The target was a DUF3558 domain-containing protein from Corynebacterium.

Target sequence: MGKRTTSALCVLAVGLLAGCAAEGGEPVAEVAEPEVPAFHFASGTLELGDFDPDTLGDNLFDPCTEISAEEYAAAGMTGVESLEPRQAIGEEVSRDCSVDDLEDGITQLVSATRTNLDVTTAALANDEVDFPVSAVPGLFTHRNKSINDEMCVAQVDTRRGGLAVGISLRGVKKSQYDPCELATGQLESLYGASTQNRKSANDRS

Starting binder sequence: MDDFDKLFKLLEKAEGPASDKPDIYLYLAFIIKDIRDGGDDDFDEIFDEIVNFFQLTGFSESDPEEIAEEFLKKNEKK

Predicted complex (target, then binder):
Amino acid sequence: MGKRTTSALCVLAVGLLAGCAAEGGEPVAEVAEPEVPAFHFASGTLELGDFDPDTLGDNLFDPCTEISAEEYAAAGMTGVESLEPRQAIGEEVSRDCSVDDLEDGITQLVSATRTNLDVTTAALANDEVDFPVSAVPGLFTHRNKSINDEMCVAQVDTRRGGLAVGISLRGVKKSQYDPCELATGQLESLYGASTQNRKSANDRS
Amino acid sequence: MDDFDKLFKLLEKAEGPASDKPDIYLYLAFIIKDIRDGGDDDFDEIFDEIVNFFQLTGFSESDPEEIAEEFLKKNEKK
Repeated sequence: MGKRTTSALCVLAVGLLAGCAAEGGEPVAEVAEPEVPAFHFASGTLELGDFDPDTLGDNLFDPCTEISAEEYAAAGMTGVESLEPRQAIGEEVSRDCSVDDLEDGITQLVSATRTNLDVTTAALANDEVDFPVSAVPGLFTHRNKSINDEMCVAQVDTRRGGLAVGISLRGVKKSQYDPCELATGQLESLYGASTQNRKSANDRS
Repeated sequence: MDDFDKLFKLLEKAEGPASDKPDIYLYLAFIIKDIRDGGDDDFDEIFDEIVNFFQLTGFSESDPEEIAEEFLKKNEKK
């Protein structure tokens, strides 16, 4: 009968809530410090974070060679091949990899770009840049609806440039998928797969 | 490869703000990839992508539709 009514009042465990915050009072620094988010590739650690386009220089990440075929395959990506580097006025602006279609009619790219979030948001309309909830910290999507409504790029900035996955839909796939959701998912898969490499990298050091 | 060489040549003649727009280089890579992966049934979509890209960027003083048509015609040749 009202068993525990009182205790259920528990009140609010509430007190519990407040107390739990304090009770969890292992604010103890023994909880490991928050790690800097990063991709952990066999080639090295790629830390997430802003970069300065003007000082990046020749430090731009090369996703076509610095991510192995095995690492791509763990993320569900196959057939990775370098495209010729993108140039503007004789200067390299991005490194782009052709990747096998996710499905027929779903074109897929992986790229590293010298442009960061700030430059991207300055160039696009507000409704062309989004910040979906993601396991990848700082992931943003962008699209240019004037060029193609069925293209979208998911990008996260790193110390070595913006790492991006692009998706373009053709034919009947346009009505079946959201290219921004697909691009986000692919970048999340790449990030998740690289987390498993963190265990291996730590063992090697 | 002819496809990439033609696009590169068209872009190398481009002047002005293309270097100021971070998104254009990713979209250019998409256009190149779509040309490589597209079949005959994708012609109209690829044509529209090329036209819109050149109209948006101002990459060339030439008529964007003429560039797209020349590019696709040359790449239909077997």

All structures were computed rather than measured, and every effect on binding is a prediction drawn from the modelled interface.

The first round made the binder substitution Asp23Ile in helix 2, where the aspartate only grazed the target's Leu124 and Asn144. The prediction placed this variant below the starting design, which was retained. No reliable binding arrangement emerged, and the aspartate's faint contacts did not explain the loss.

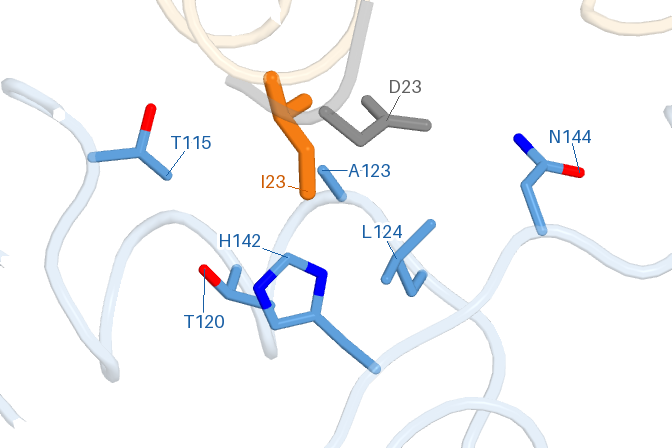
Asp23Ile near the target's Ala123, Leu124 and Asn144, with the old side chain gray, the new one orange and target residues blue. Only one of the repeated predictions is pictured each time, with dashes for its possible hydrogen bonds; the description keeps to bonds found in a majority of the models.

Round 2 tested Ala29Leu, at a helix 2 position resting against the target's Asp96. This read as neutral for predicted binding and was not adopted. Leucine met the same aspartate, while nearby contacts were both gained and lost. There seemed to be room for a larger side chain, but little reward for placing one against a carboxylate.

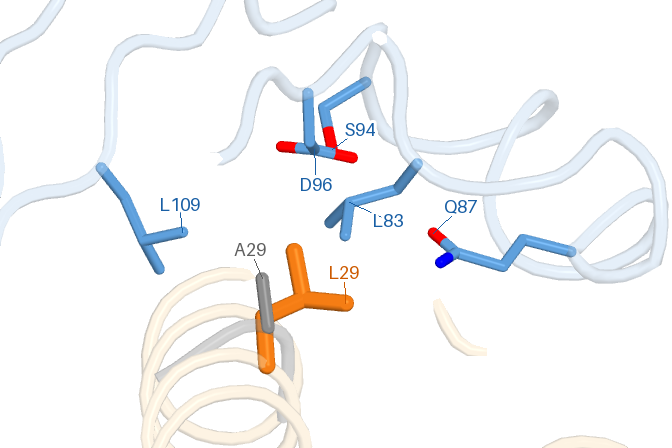
Ala29Leu beside the target's Ser94, Asp96 and Leu109.

Round 3 introduced Phe30Leu in helix 2, where the ring lay on the target's Leu109, Met151, Gly166, Ile167 and Ser168. The computed consequence for complex formation was a large gain, and the variant became the best design so far. Leucine kept these partners except Ser168, and the binder's Leu26 reached the target's Thr113. A smaller, still hydrophobic side chain probably let the helix settle more comfortably on the target's strands.

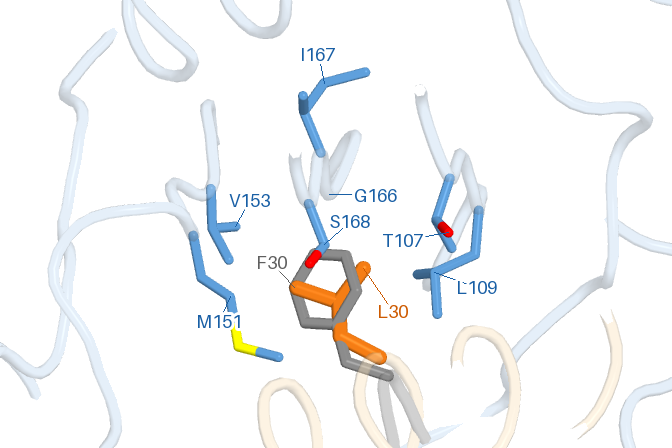
Phe30Leu among the target's Leu109, Met151, Gly166, Ile167 and Ser168.

Round 4 combined Leu26Arg + Tyr27Leu + Lys33Arg + Asp42Glu. On the target, Leu26 had touched Thr113 and Val153, while Tyr27 hydrogen-bonded to His142 and Arg143 and lay against Ile147 and Met151. Lys33 had bonded to the backbone of Val99 and Gln108, and Asp42 had paired with Arg170. Carrying these substitutions, the binder was expected to attach far less firmly, and they were discarded. The complex could not be modelled with confidence. Burying a charge at position 26 and losing the tyrosine's hydroxyl were plausible causes, though neither was isolated.

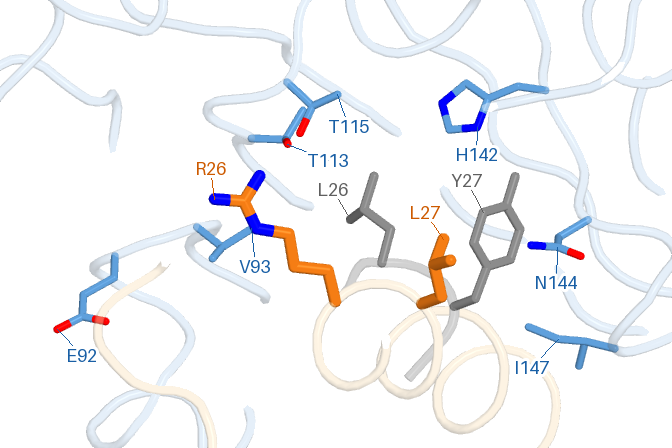
Tyr27Leu and Leu26Arg laid onto the earlier design's pose, near the target's Thr113, His142 and Ile147.

Round 5 made Leu30Gln + Lys33Ala + Asp42Glu + Asn52Lys. Leu30 had occupied the target's Leu109 and Met151 patch, Lys33 and Asp42 had formed salt bridges to its Asp101 and Arg170, and Asn52 had bonded to its Ile147 backbone. As modelled, the set appeared to impair binding, so it was dropped. Gln30 hydrogen-bonded to the target's Thr107 and Ser168, and Glu42 kept its salt bridge, but Ala33 and Lys52 lost their predecessors' polar links. The new bonds may not have repaid those losses and the burial of an amide.

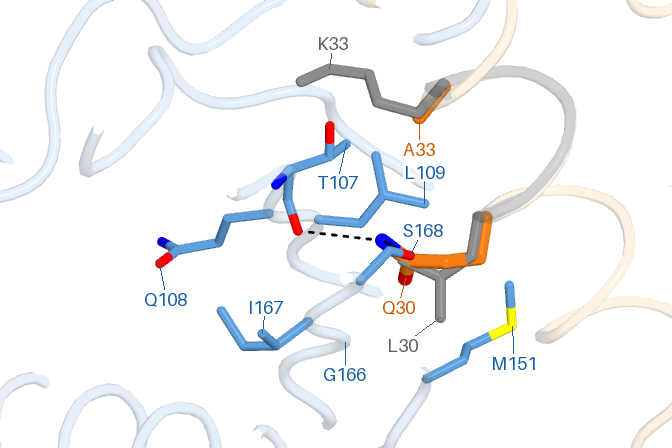
Leu30Gln and Lys33Ala near the target's Thr107, Leu109, Met151 and Ser168.

Round 6 tested Ala29Val + Lys33Tyr + Asp34Tyr + Glu45Gly. Ala29 had touched the target's Asp96, while Lys33, Asp34 and Glu45 had formed salt bridges with its Asp101, Arg170 and Lys174, respectively. The calculation put this variant far below the best design so far, which stood. No dependable complex was obtained. Removing those charges probably contributed, and both valine and glycine tend to destabilize helices.

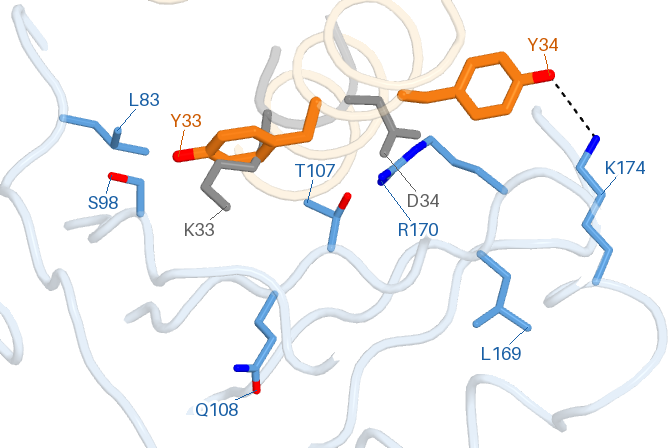
Lys33Tyr and Asp34Tyr near the target's Ser98, Thr107 and Arg170.

Round 7 made Tyr25Ser in helix 2, where the tyrosine leaned on the target's Val93. This amounted to no real change in predicted binding, and the tyrosine stayed. Serine still reached Val93, suggesting that the ring had added little.

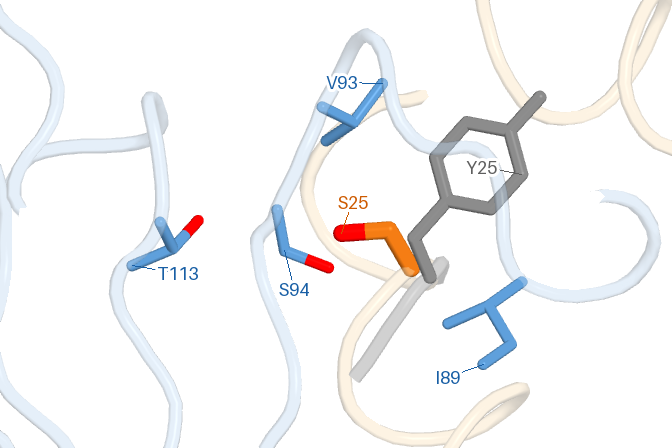
Tyr25Ser beside the target's Ile89, Val93 and Ser94.

Round 8 introduced Glu12Lys + Pro17Phe + Arg36Gln, replacing residues that had no persistent contact with the target. The predicted effect on complex formation was a gain, and all were carried forward. Lys12 in helix 1 lay against the target's Ile89, Gln36 brushed its Leu83 and Pro85, and Phe17 made no lasting contact. The binder's Ile32 also reached Leu83. A better fit along this edge was a possible explanation, but no single substitution could be credited.

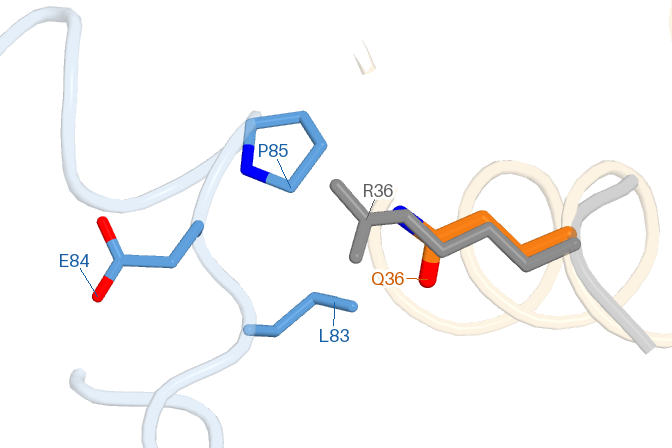
Arg36Gln beside the target's Leu83, Glu84 and Pro85.

Round 9 combined Phe8Lys + Lys12Glu + Asp34Glu. Phe8 had covered the target's Pro85 and Ile89, Lys12 had also touched Ile89, and Asp34 had hydrogen-bonded to its Thr107 and Ser168. With these substitutions the binder was expected to hold less firmly, and they were not kept. Glu34 preserved the Ser168 bond and reached Arg170, whereas neither Lys8 nor Glu12 maintained contact. The loss of helix 1's hold on Ile89 seemed the likelier cause.

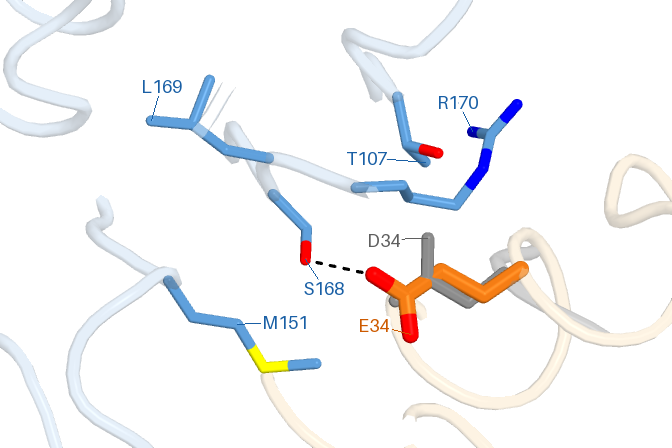
Asp34Glu near the target's Thr107, Ser168 and Arg170.

Round 10 tested Leu30Met + Ile32Leu + Glu49Asp. Leu30 had sat on the target's Leu109 and Met151 patch, Ile32 against its Leu83, Pro85 and Arg86, and Glu49 against its Asn148 and Met151. The modelled set appeared to weaken binding and was set aside. Met30 extended to Ser168, as phenylalanine and glutamine had, and Asp49 kept a hydrogen bond to Asn148. Leu32, however, lost isoleucine's partners and only skimmed Gln87 and Ile89. Side-chain shape at positions 30 and 32 may therefore have mattered beyond hydrophobicity alone.

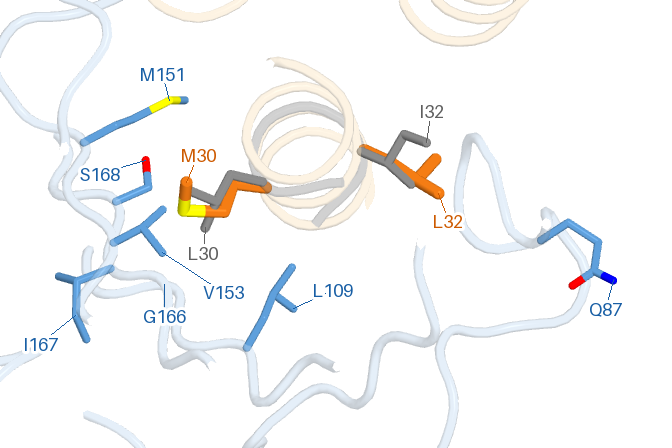
Leu30Met and Ile32Leu with the target's Gln87, Leu109, Met151 and Ser168.

Round 11 returned to Asp23Ile, in a design where the aspartate touched the target's Ala123. The prediction placed it far below the best design so far, and the aspartate remained. Isoleucine contacted the target's Thr115 and His142, but the binder's Leu26, Ile32 and Asp42 lost their contacts with Thr113, Leu83 and Arg170, respectively. The branched side chain may have shifted the whole binder, trading local contacts for more useful distant ones.

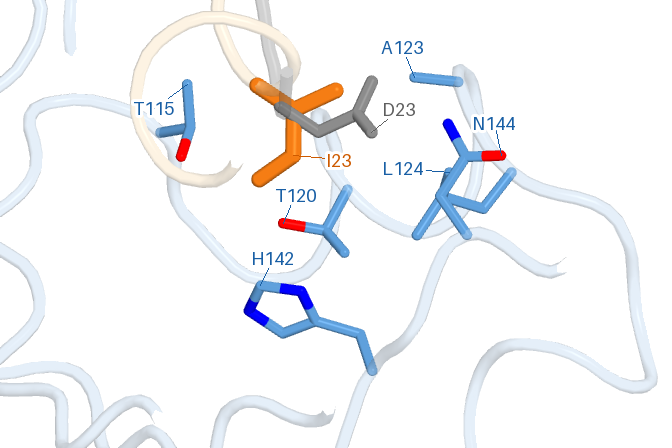
Asp23Ile among the target's Thr115, Ala123 and His142.

Round 12 made Phe8Trp + Asp23Leu + Tyr27Phe. On the target, Phe8 had touched Pro85 and Ile89, Asp23 had touched Ala123, and Tyr27 had hydrogen-bonded to His142 and Arg143. This read as a large loss for predicted binding, and nothing was retained. Trp8 kept only Ile89, and Leu23 met Thr115, Thr120 and Leu124. Phe27 preserved most of the tyrosine's packing but none of its hydrogen bonds. The missing hydroxyl and another hydrophobic residue at position 23 were both reasonable suspects.

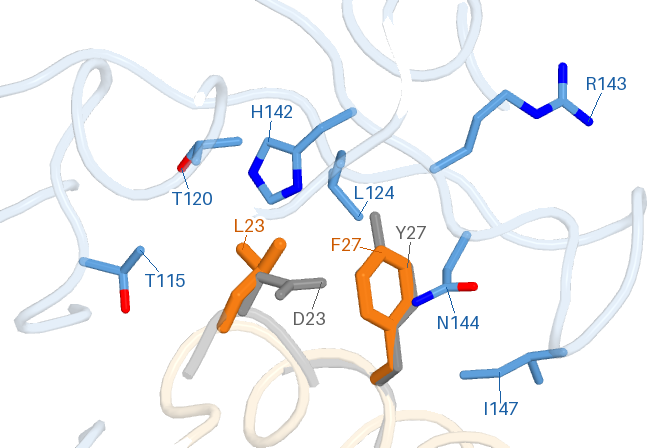
Tyr27Phe and Asp23Leu near the target's Thr115, Leu124, His142 and Arg143.

Round 13 combined Tyr25Ser + Asp34Glu + Glu49Asp + Ser62Glu. Tyr25 had touched the target's Val93, Asp34 had bonded to its Thr107 and Ser168, and Glu49 to its Asn148, while Ser62 lay in a loop without steady contact. The computed result for complex formation was a gain, making this the best design so far. Ser25 added a backbone hydrogen bond to the target's Arg86. Glu34 kept Ser168 and reached Arg170, Asp49 kept Asn148, and Glu62 remained unengaged. Small polar adjustments may have added up, although credit could not be divided. Asp34Glu and Glu49Asp had both appeared in losing sets, showing how little a combined result says about each member.

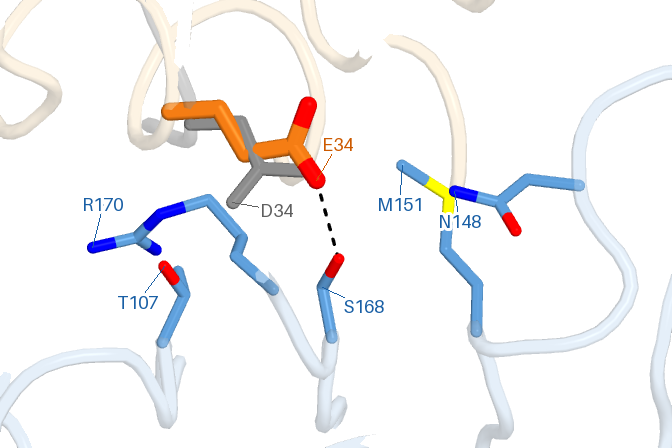
Asp34Glu with the target's Thr107, Ser168 and Arg170.

Round 14 tested Phe8Gln, where the ring lay on the target's Pro85 and Ile89. Carrying glutamine, the binder was expected to attach about as firmly, and phenylalanine was retained. Gln8 kept both partners and hydrogen-bonded to the Pro85 backbone, which perhaps offset the smaller hydrophobic surface.

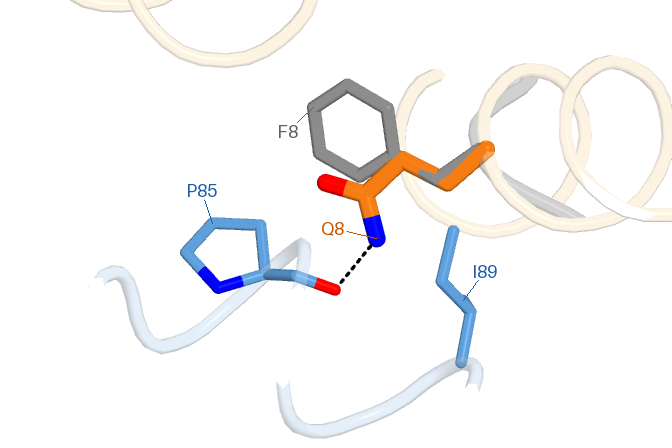
Phe8Gln against the target's Pro85 and Ile89.

Round 15 made Glu15Asp in helix 1, shortening a side chain that formed a salt bridge with the target's Arg86. In the model this appeared to impair binding, so glutamate stayed. The bridge survived, although the binder's Glu45 lost contact with the target's Arg170. The contacts offered no clear explanation; aspartate's shorter reach or lower helix propensity may have contributed.

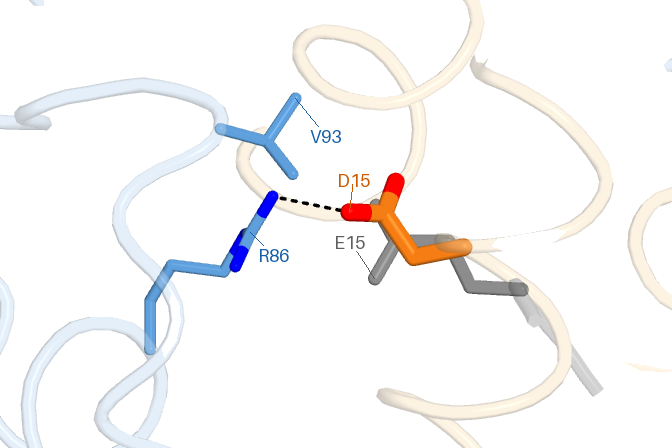
Glu15Asp near the target's Arg86 and Val93.

Round 16 introduced Phe8His + Asp23Ser + Tyr27Arg + Ala29Pro. On the target, Phe8 had touched Pro85 and Ile89, Asp23 had touched Leu124, Tyr27 had spanned from His142 to Met151 and Val153, and Ala29 had met Asp96. The calculation ranked the set below the best design so far, and it was dropped. His8 lost Ile89, while Ser23 and Pro29 gained contacts. Arg27 still bonded to His142 but no longer reached Met151 or Val153. That lost packing, along with a proline inside helix 2, probably outweighed the additions.

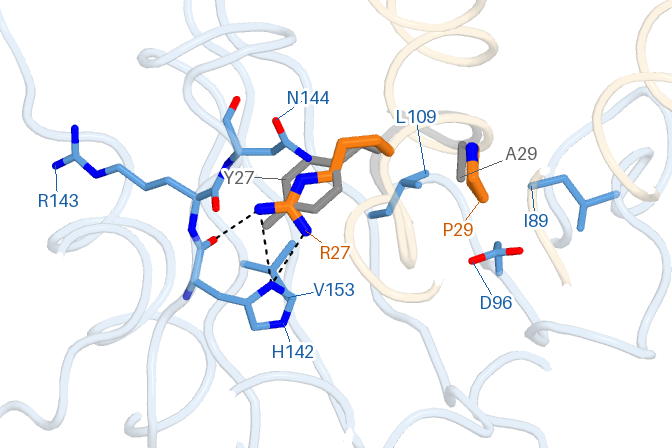
Tyr27Arg and Ala29Pro near the target's Ile89, Asp96, His142 and Val153.

Round 17 tested Pro22Leu + Asp23Ser + Lys33Met + Glu34Trp. Pro22 and Asp23 had touched the target's Thr115 and Leu124, while Lys33 and Glu34 had hydrogen-bonded to its Val99 backbone and Ser168. This amounted to a large predicted loss, and the set was discarded. Leu22 found new partners and Ser23 made only faint contact. Met33 and Trp34 kept their packing without the hydrogen bonds, and the binder's Asp42 lost its salt bridge to the target's Arg170. Nonpolar bulk seemed a poor replacement for these polar links.

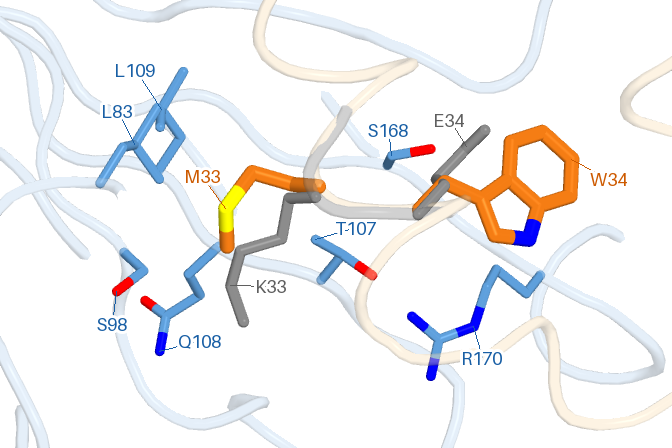
Lys33Met and Glu34Trp near the target's Ser98, Thr107, Ser168 and Arg170.

The best design overall came from round 13 and carried Glu12Lys + Pro17Phe + Tyr25Ser + Phe30Leu + Asp34Glu + Arg36Gln + Glu49Asp + Ser62Glu. It was predicted to bind far better than the starting design, through a confidently modelled interface.

Final binder sequence: MDDFDKLFKLLKKAEGFASDKPDISLYLALIIKEIQDGGDDDFDEIFDDIVNFFQLTGFSEEDPEEIAEEFLKKNEKK

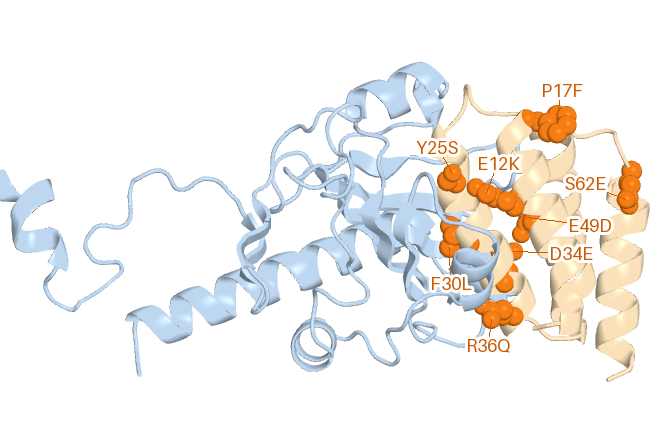
The whole final complex, with the target pale blue, the binder pale orange and side chains that differ from the start as orange spheres.

The predictions favored an interface centred on binder helix 2. The clearest preference was for leucine over phenylalanine at position 30, against the target's Leu109 and Met151. Less directly, combined substitutions supported Leu26 against the target's Val153, Ile32 against its Leu83 and Pro85, and Tyr27, which joined hydrophobic packing to hydrogen bonds at His142 and Arg143.

Around this core, the favored designs kept Lys33 bonded to the target's backbone, acidic residues at 34, 42 and 45 facing its Arg170 and Lys174, and Asp49 and Asn52 bonded to its Asn148 and Ile147. In helix 1, they kept Glu15, rather than aspartate, opposite the target's Arg86, with Lys12 and either phenylalanine or glutamine at position 8 covering Ile89. Position 25 tolerated serine, and position 29 leucine. The predictions argued against isoleucine in place of Asp23 and, more tentatively, against charge at position 26, proline at 29 and uncharged replacements at 33 and 34.